The target is a universal stress protein from Sphaerotilaceae.

Target sequence: MYRNILVPLDGSETALRGLREALRLAEHRPSTLHLLHVLADYPLMVEMSRGVDFEVSRQRLRQHGAQVLAVGERLAAQAGIECRSTVCEAQGQRVADLIVAEARQQHCGLIVIGSHGRRGVGHALLGSDAELVARLAPMPVLLVKGASDSGHAE

Starting minibinder: MSEEEKKEKIRELLKKYVELTGGPYLEITFNGEESWSEALDELIELLREAIEYLEEEEEEEEEEEEQ

This is the structural model for those sequences.
Amino acid sequence: MYRNILVPLDGSETALRGLREALRLAEHRPSTLHLLHVLADYPLMVEMSRGVDFEVSRQRLRQHGAQVLAVGERLAAQAGIECRSTVCEAQGQRVADLIVAEARQQHCGLIVIGSHGRRGVGHALLGSDAELVARLAPMPVLLVKGASDSGHAE
Amino acid sequence: MSEEEKKEKIRELLKKYVELTGGPYLEITFNGEESWSEALDELIELLREAIEYLEEEEEEEEEEEEQ
Repeated sequence: MYRNILVPLDGSETALRGLREALRLAEHRPSTLHLLHVLADYPLMVEMSRGVDFEVSRQRLRQHGAQVLAVGERLAAQAGIECRSTVCEAQGQRVADLIVAEARQQHCGLIVIGSHGRRGVGHALLGSDAELVARLAPMPVLLVKGASDSGHAE
Repeated sequence: MSEEEKKEKIRELLKKYVELTGGPYLEITFNGEESWSEALDELIELLREAIEYLEEEEEEEEEEEEQ
């Protein structure tokens, strides 16, 4: 029996830690990873503030999202794990709402999402999107922490 | 097993899993308004299989060190 696991990716090392943990969990049991990149409104607004046309800005950000997903696809392929990728646009919706909606649409029984390290106080510990996903999702959400561990080498 | 028992089992398995991997730190959340019972069962099995594999690796490493 196959399981579906949603993994949001935004190009950050934090998100990649989430993907690596999802891959480790899926290594010995058939699962399909659904990789999702959401084009948030803020980066689009930044491009447009620099005078770039709306459609050109959208295309650049979609292309960046495709590159983010291609990294994840390569990691999944190297691990021998089936994955599928989606780019979707926020268009005024909350990123967390789109994450939960995709997980529901793909019948994902688990969301694996990277969050900030355990060092933070309050909101910074979970990040705003990860925190909201955890509150909204009807399926379990696995939060992958560890940013402080990667930087402790002093 | 009730849903609450399944959630407690998942937290127990996660602690063991993190101990075996040495990190990263993992936290599981269940939405207080709604939970998927089948998703809980699937997660229990996912964690059990991951733990079983990791325990097998530790046994193999110990045998190699004894040689």

All structures here were modeled, and every effect on binding is a prediction drawn from them rather than a measurement.

We began with Y25→E/L26→W/E27→Q/F30→Y, along the binder's strand and flanking loops. Y25 and E27 touched target K145, the latter through a salt bridge; L26 lay against target E21, L142 and V144, and F30 against target P140. With these edits, predicted binding went down. Backbone pairing survived, but W26 kept only L142, the salt bridge became a hydrogen bond, and binder Y17 lost its hydrogen bond to target E21. The tryptophan may have fitted poorly.

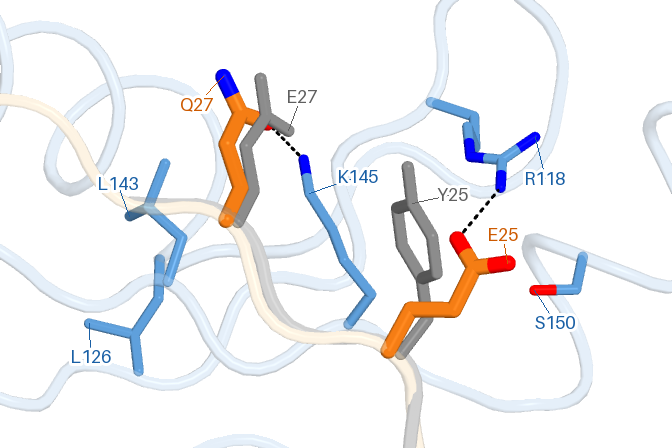
Y25→E and E27→Q near target L143 and K145, with old side chains gray, new ones orange and target residues blue. The close-ups each come from a single predicted structure, whose polar contacts are dashed; the discussion ignores those that don't recur across predictions.

Next came E27→D/L46→M/E49→A. Binder E27 bridged to target K145, while on the second helix L46 touched target L25 and R29, and E49 bridged to that arginine. The prediction classed this variant as affinity-enhancing, and it became the parent. M46 reached target I5, and A49 rested on target H28 and R29. Both salt bridges vanished, so apparently neither was essential.

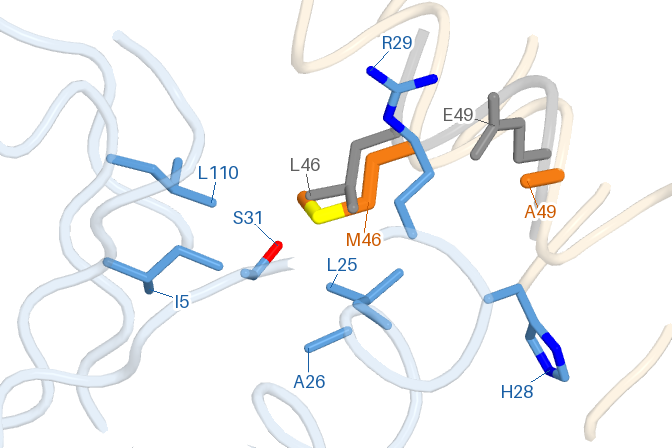
L46→M and E49→A near target I5, L25, H28 and R29.

In Y25→R/I28→M/L40→G/L43→R, the outgoing residues touched target K145, L142, P140 (faintly) and L110, respectively. Here the edits sharply lowered predicted binding, and no reliable complex emerged. A charge at a greasy contact and a glycine within a helix were both plausible causes.

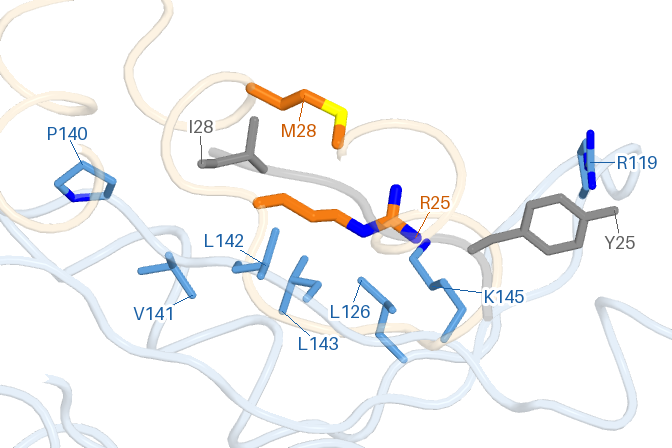
Y25→R and I28→M, overlaid on the parent's pose near target L142 and K145.

G23→A/A39→V/L40→Y changed a loop glycine whose backbone hydrogen-bonded to target R24, and helix residues beside target G109 and P140. Binding was predicted to be poorer. V39 and Y40 both packed against P140, but A23 lost the hydrogen bond, perhaps because that loop needed glycine's flexibility.

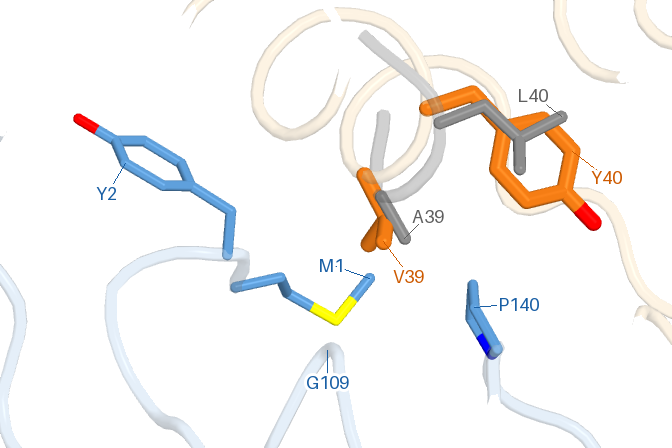
A39→V and L40→Y near target G109 and P140.

For D27→E/E38→D/L40→F/Y53→H, the old residues paired with target L143, touched M1, grazed P140 and leaned on H28, respectively. Predicted affinity was maintained, and the parent stayed. E27 regained the bridge to target K145 and F40 met P140, with no net benefit.

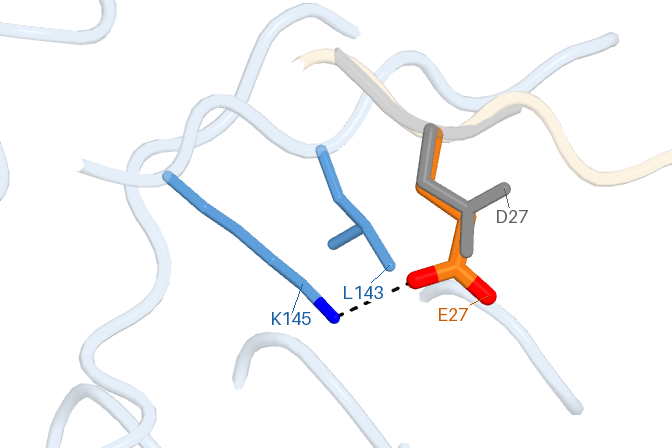
D27→E beside target L143 and K145.

Then came D27→N/I28→L/E42→W/E45→Y. The strand residues contacted target L143 and L142; E42 brushed target Y2 and R29, and E45 touched R29. These edits made the modeled binder far less sticky. W42 reached target R3 and P30, but binder M46 lost target L25. Aromatic bulk may have displaced the helix, while removing acids near target arginines.

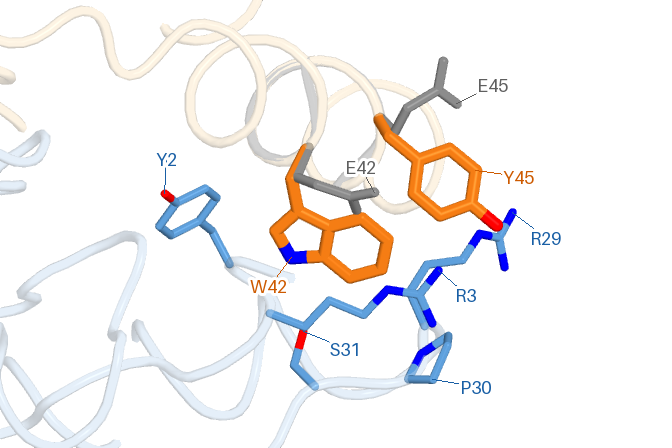
E42→W and E45→Y near target R3, R29 and P30.

L26→F/L40→F/A49→S/Y53→H altered contacts with target E21 and V144 at position 26, P140 at 40, and H28 and R29 at 49, with 53 also touching H28. Predicted binding stayed put, as did the parent. F26 added target L142 and binder D27 bridged to target K145, but S49 lost H28 and binder Y17 lost its hydrogen bond. Gains and losses perhaps canceled.

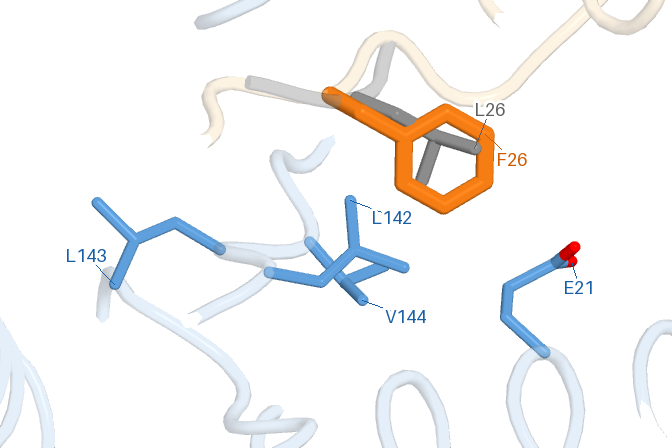
L26→F among target E21, L142 and V144.

In Y17→E/N31→L/E34→F/A39→V, Y17 of the first helix had hydrogen-bonded to target E21, N31 to the backbone of target R135, and E34 had bridged to target R104; A39 touched target G109. This variant was predicted to be strongly affinity-reducing. The binder shifted, and none of the new residues held a steady contact. Losing those polar anchors, and placing an acid near E21, probably contributed.

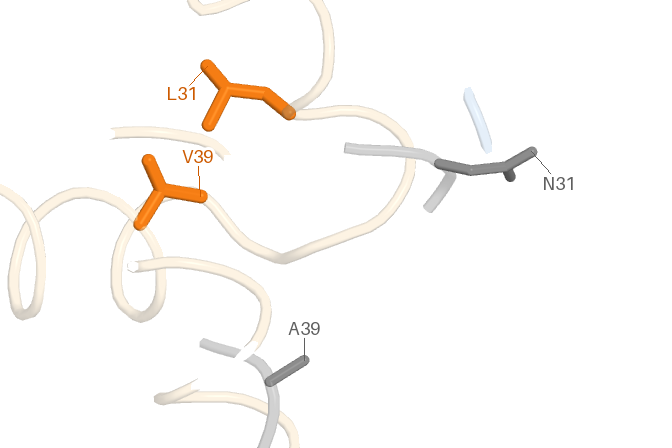
N31→L and A39→V, with the parent overlaid on the new pose and no target residue near enough to draw.

I28→V/T29→R/W36→D/R48→E replaced I28 on target L142, T29 on target A134 and V141, W36 on target P138 and M139, and R48, which had no steady partner. Here the edits kept predicted binding steady and were not retained. Binder R29 bridged to target E131, while V28 loosened and D36 kept only a backbone bond. Lost packing may have offset the bridge.

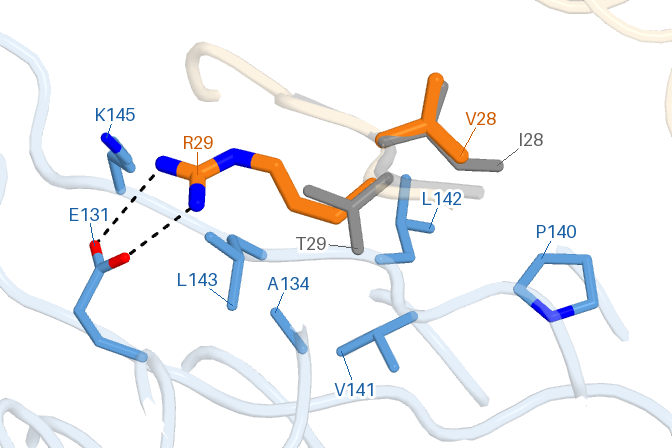
T29→R and I28→V near target E131, A134 and L142.

In T29→R/S35→I/M46→L/E56→R, T29 again started on target A134 and V141, and M46 on target I5 and L25; S35 and E56 had no steady contacts. Binding was expected to be better, and this became the parent. Binder R29 bridged to target E131 and lay along L143, despite the nearby positive K145. I35 covered target M139, and binder W36 gained target R104. The bridge and loop packing plausibly helped together.

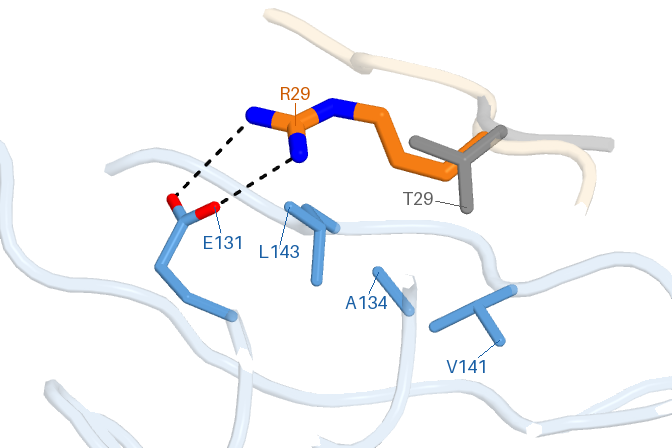
T29→R near target E131, A134, V141 and L143.

Y25→V/R29→K/E34→S/L46→I changed the residue paired with target K145, those bridging to target E131 and R104, and a contact with target L25. Predicted affinity decreased greatly. Both bridges disappeared, and binder P24 took over the pairing with K145, suggesting that the strand's start had slipped. Even lysine did not reproduce arginine's bridge here.

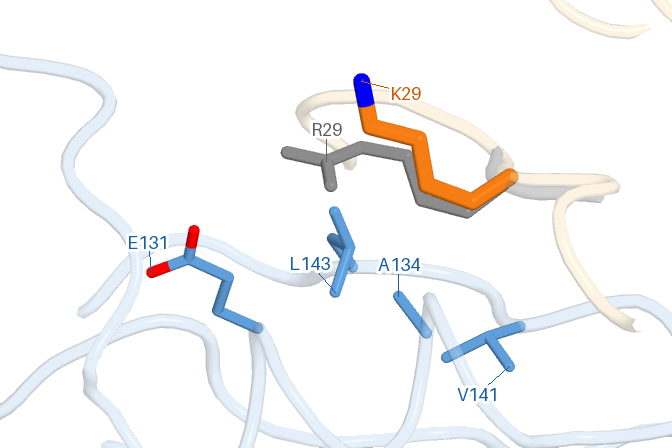
R29→K near target E131 and L143.

With I28→V/L40→A/E64→G, I28 had rested on target L142, L40 had grazed target P140, and E64 had no steady partner. The modeled binder became much less sticky, with no dependable placement. Since V28 had been tolerated earlier, suspicion fell on A40, which might have hollowed the binder's core.

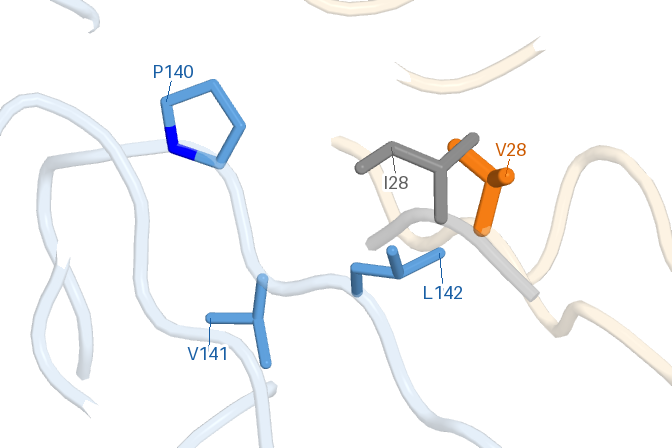
I28→V near target P140, V141 and L142.

L26→I/L40→A/E61→A changed the leucine on target E21 and V144, the leucine skimming target P140, and a glutamate without steady contact. Predicted binding went far down. I26 traded V144 for L142, A40 lost contact, and binder L14, G23 and W36 each lost a partner. Such scattered losses again suggested that bulk at 40 supported the fold.

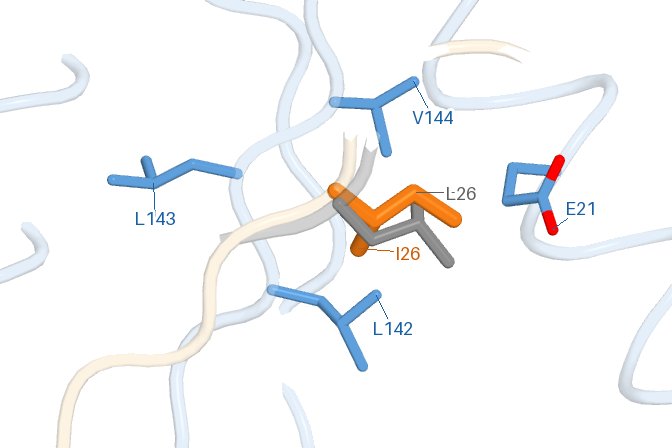
L26→I near target E21, L142 and V144.

In Y17→I/F30→Y/I35→V/L40→F, Y17 had bonded to target E21 and touched R24 and L25; F30 and L40 met target P140, and I35 met target M139. The prediction was strongly affinity-reducing, and no trustworthy arrangement was found. F40 had been tolerated before, making the loss of Y17 a likelier, though unisolated, cause.

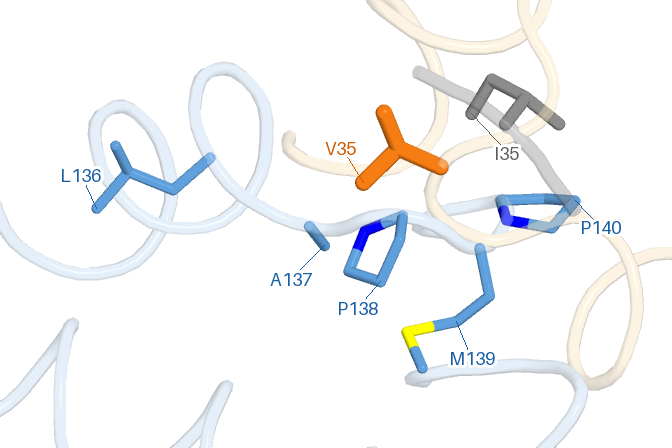
I35→V, overlaid on the parent's pose near target P138 and M139.

N31→T/E34→D/A39→Q changed N31, bonded to the backbone of target R135 and L136; E34, bridged to target R104; and A39, against target G109 and M139. Here the edits lowered predicted binding. T31 bonded to target A134 instead, and Q39 to target Y2. D34 lost the bridge, perhaps being too short, and binder W36 came away from R104 and P138.

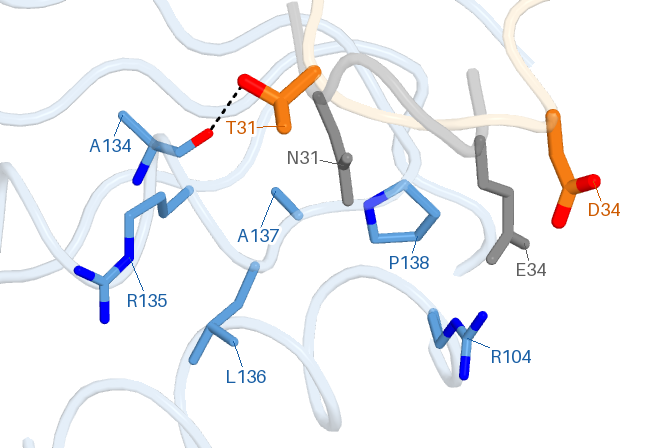
N31→T and E34→D near target R104, A134, R135 and P138.

R29→V/I35→M/W36→D replaced the arginine bridging to target E131, the isoleucine on target M139, and the tryptophan spanning target R104, H107, P138 and M139. Binding was expected to be poorer. M35 spread across target P138 to P140, but apparently could not compensate for the lost bridge and a disengaged D36.

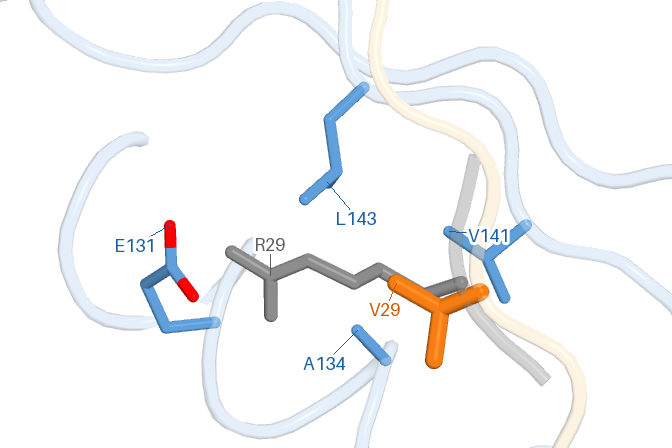
R29→V near target E131, A134 and V141.

I28→V/I35→G/E42→L/A50→V altered residues touching target L142, M139, R3 and, lightly, H28. Predicted affinity decreased steeply, leaving no credible complex to explain why. Glycine may have loosened the loop while removing its packing on M139.

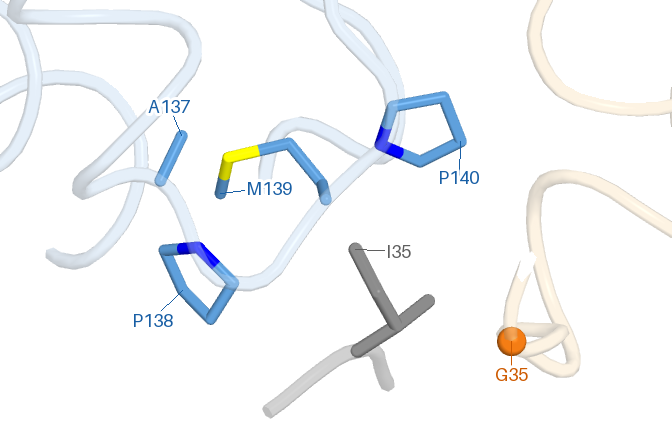
I35→G, overlaid on the parent's pose near target P138 and M139.

The best design was therefore the parent made by T29→R/S35→I/M46→L/E56→R. It carried E27→D/T29→R/S35→I/E49→A/E56→R relative to the start, had a confidently modeled interface, and was predicted to bind better.

Final sequence: MSEEEKKEKIRELLKKYVELTGGPYLDIRFNGEEIWSEALDELIELLRAAIEYLEREEEEEEEEEEQ

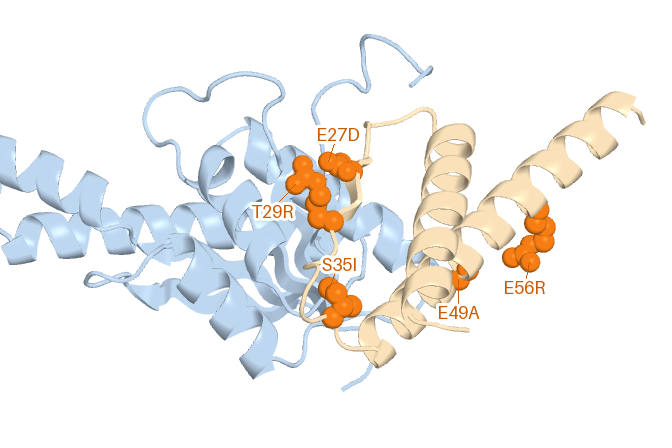
The final complex, with the target pale blue, the binder pale orange and side chains that differ from the start as orange spheres.

So what did this target want? The predictions favored a binder whose positions 25, 27 and 29 paired backbone to backbone with target K145, L143 and V141, with hydrophobic L26 and I28 alongside and arginine at 29 reaching target E131. In the following loop, they favored N31 bonding to the target's backbone, E34 reaching target R104, and hydrophobic I35 and W36 over target M139. On the helices, they favored tyrosine at 17 against target E21, small alanine at 39, leucine at 43 on target L110 and P140, and leucine or methionine at 46 on target L25. Salt bridges from binder positions 27 and 49 seemed dispensable.

The predictions argued against shrinking binder L40, replacing Y17 or G23, shortening E34, enlarging A39, or putting aromatic rings at 42 and 45. Because edits always came in groups, each of these preferences remained an inference.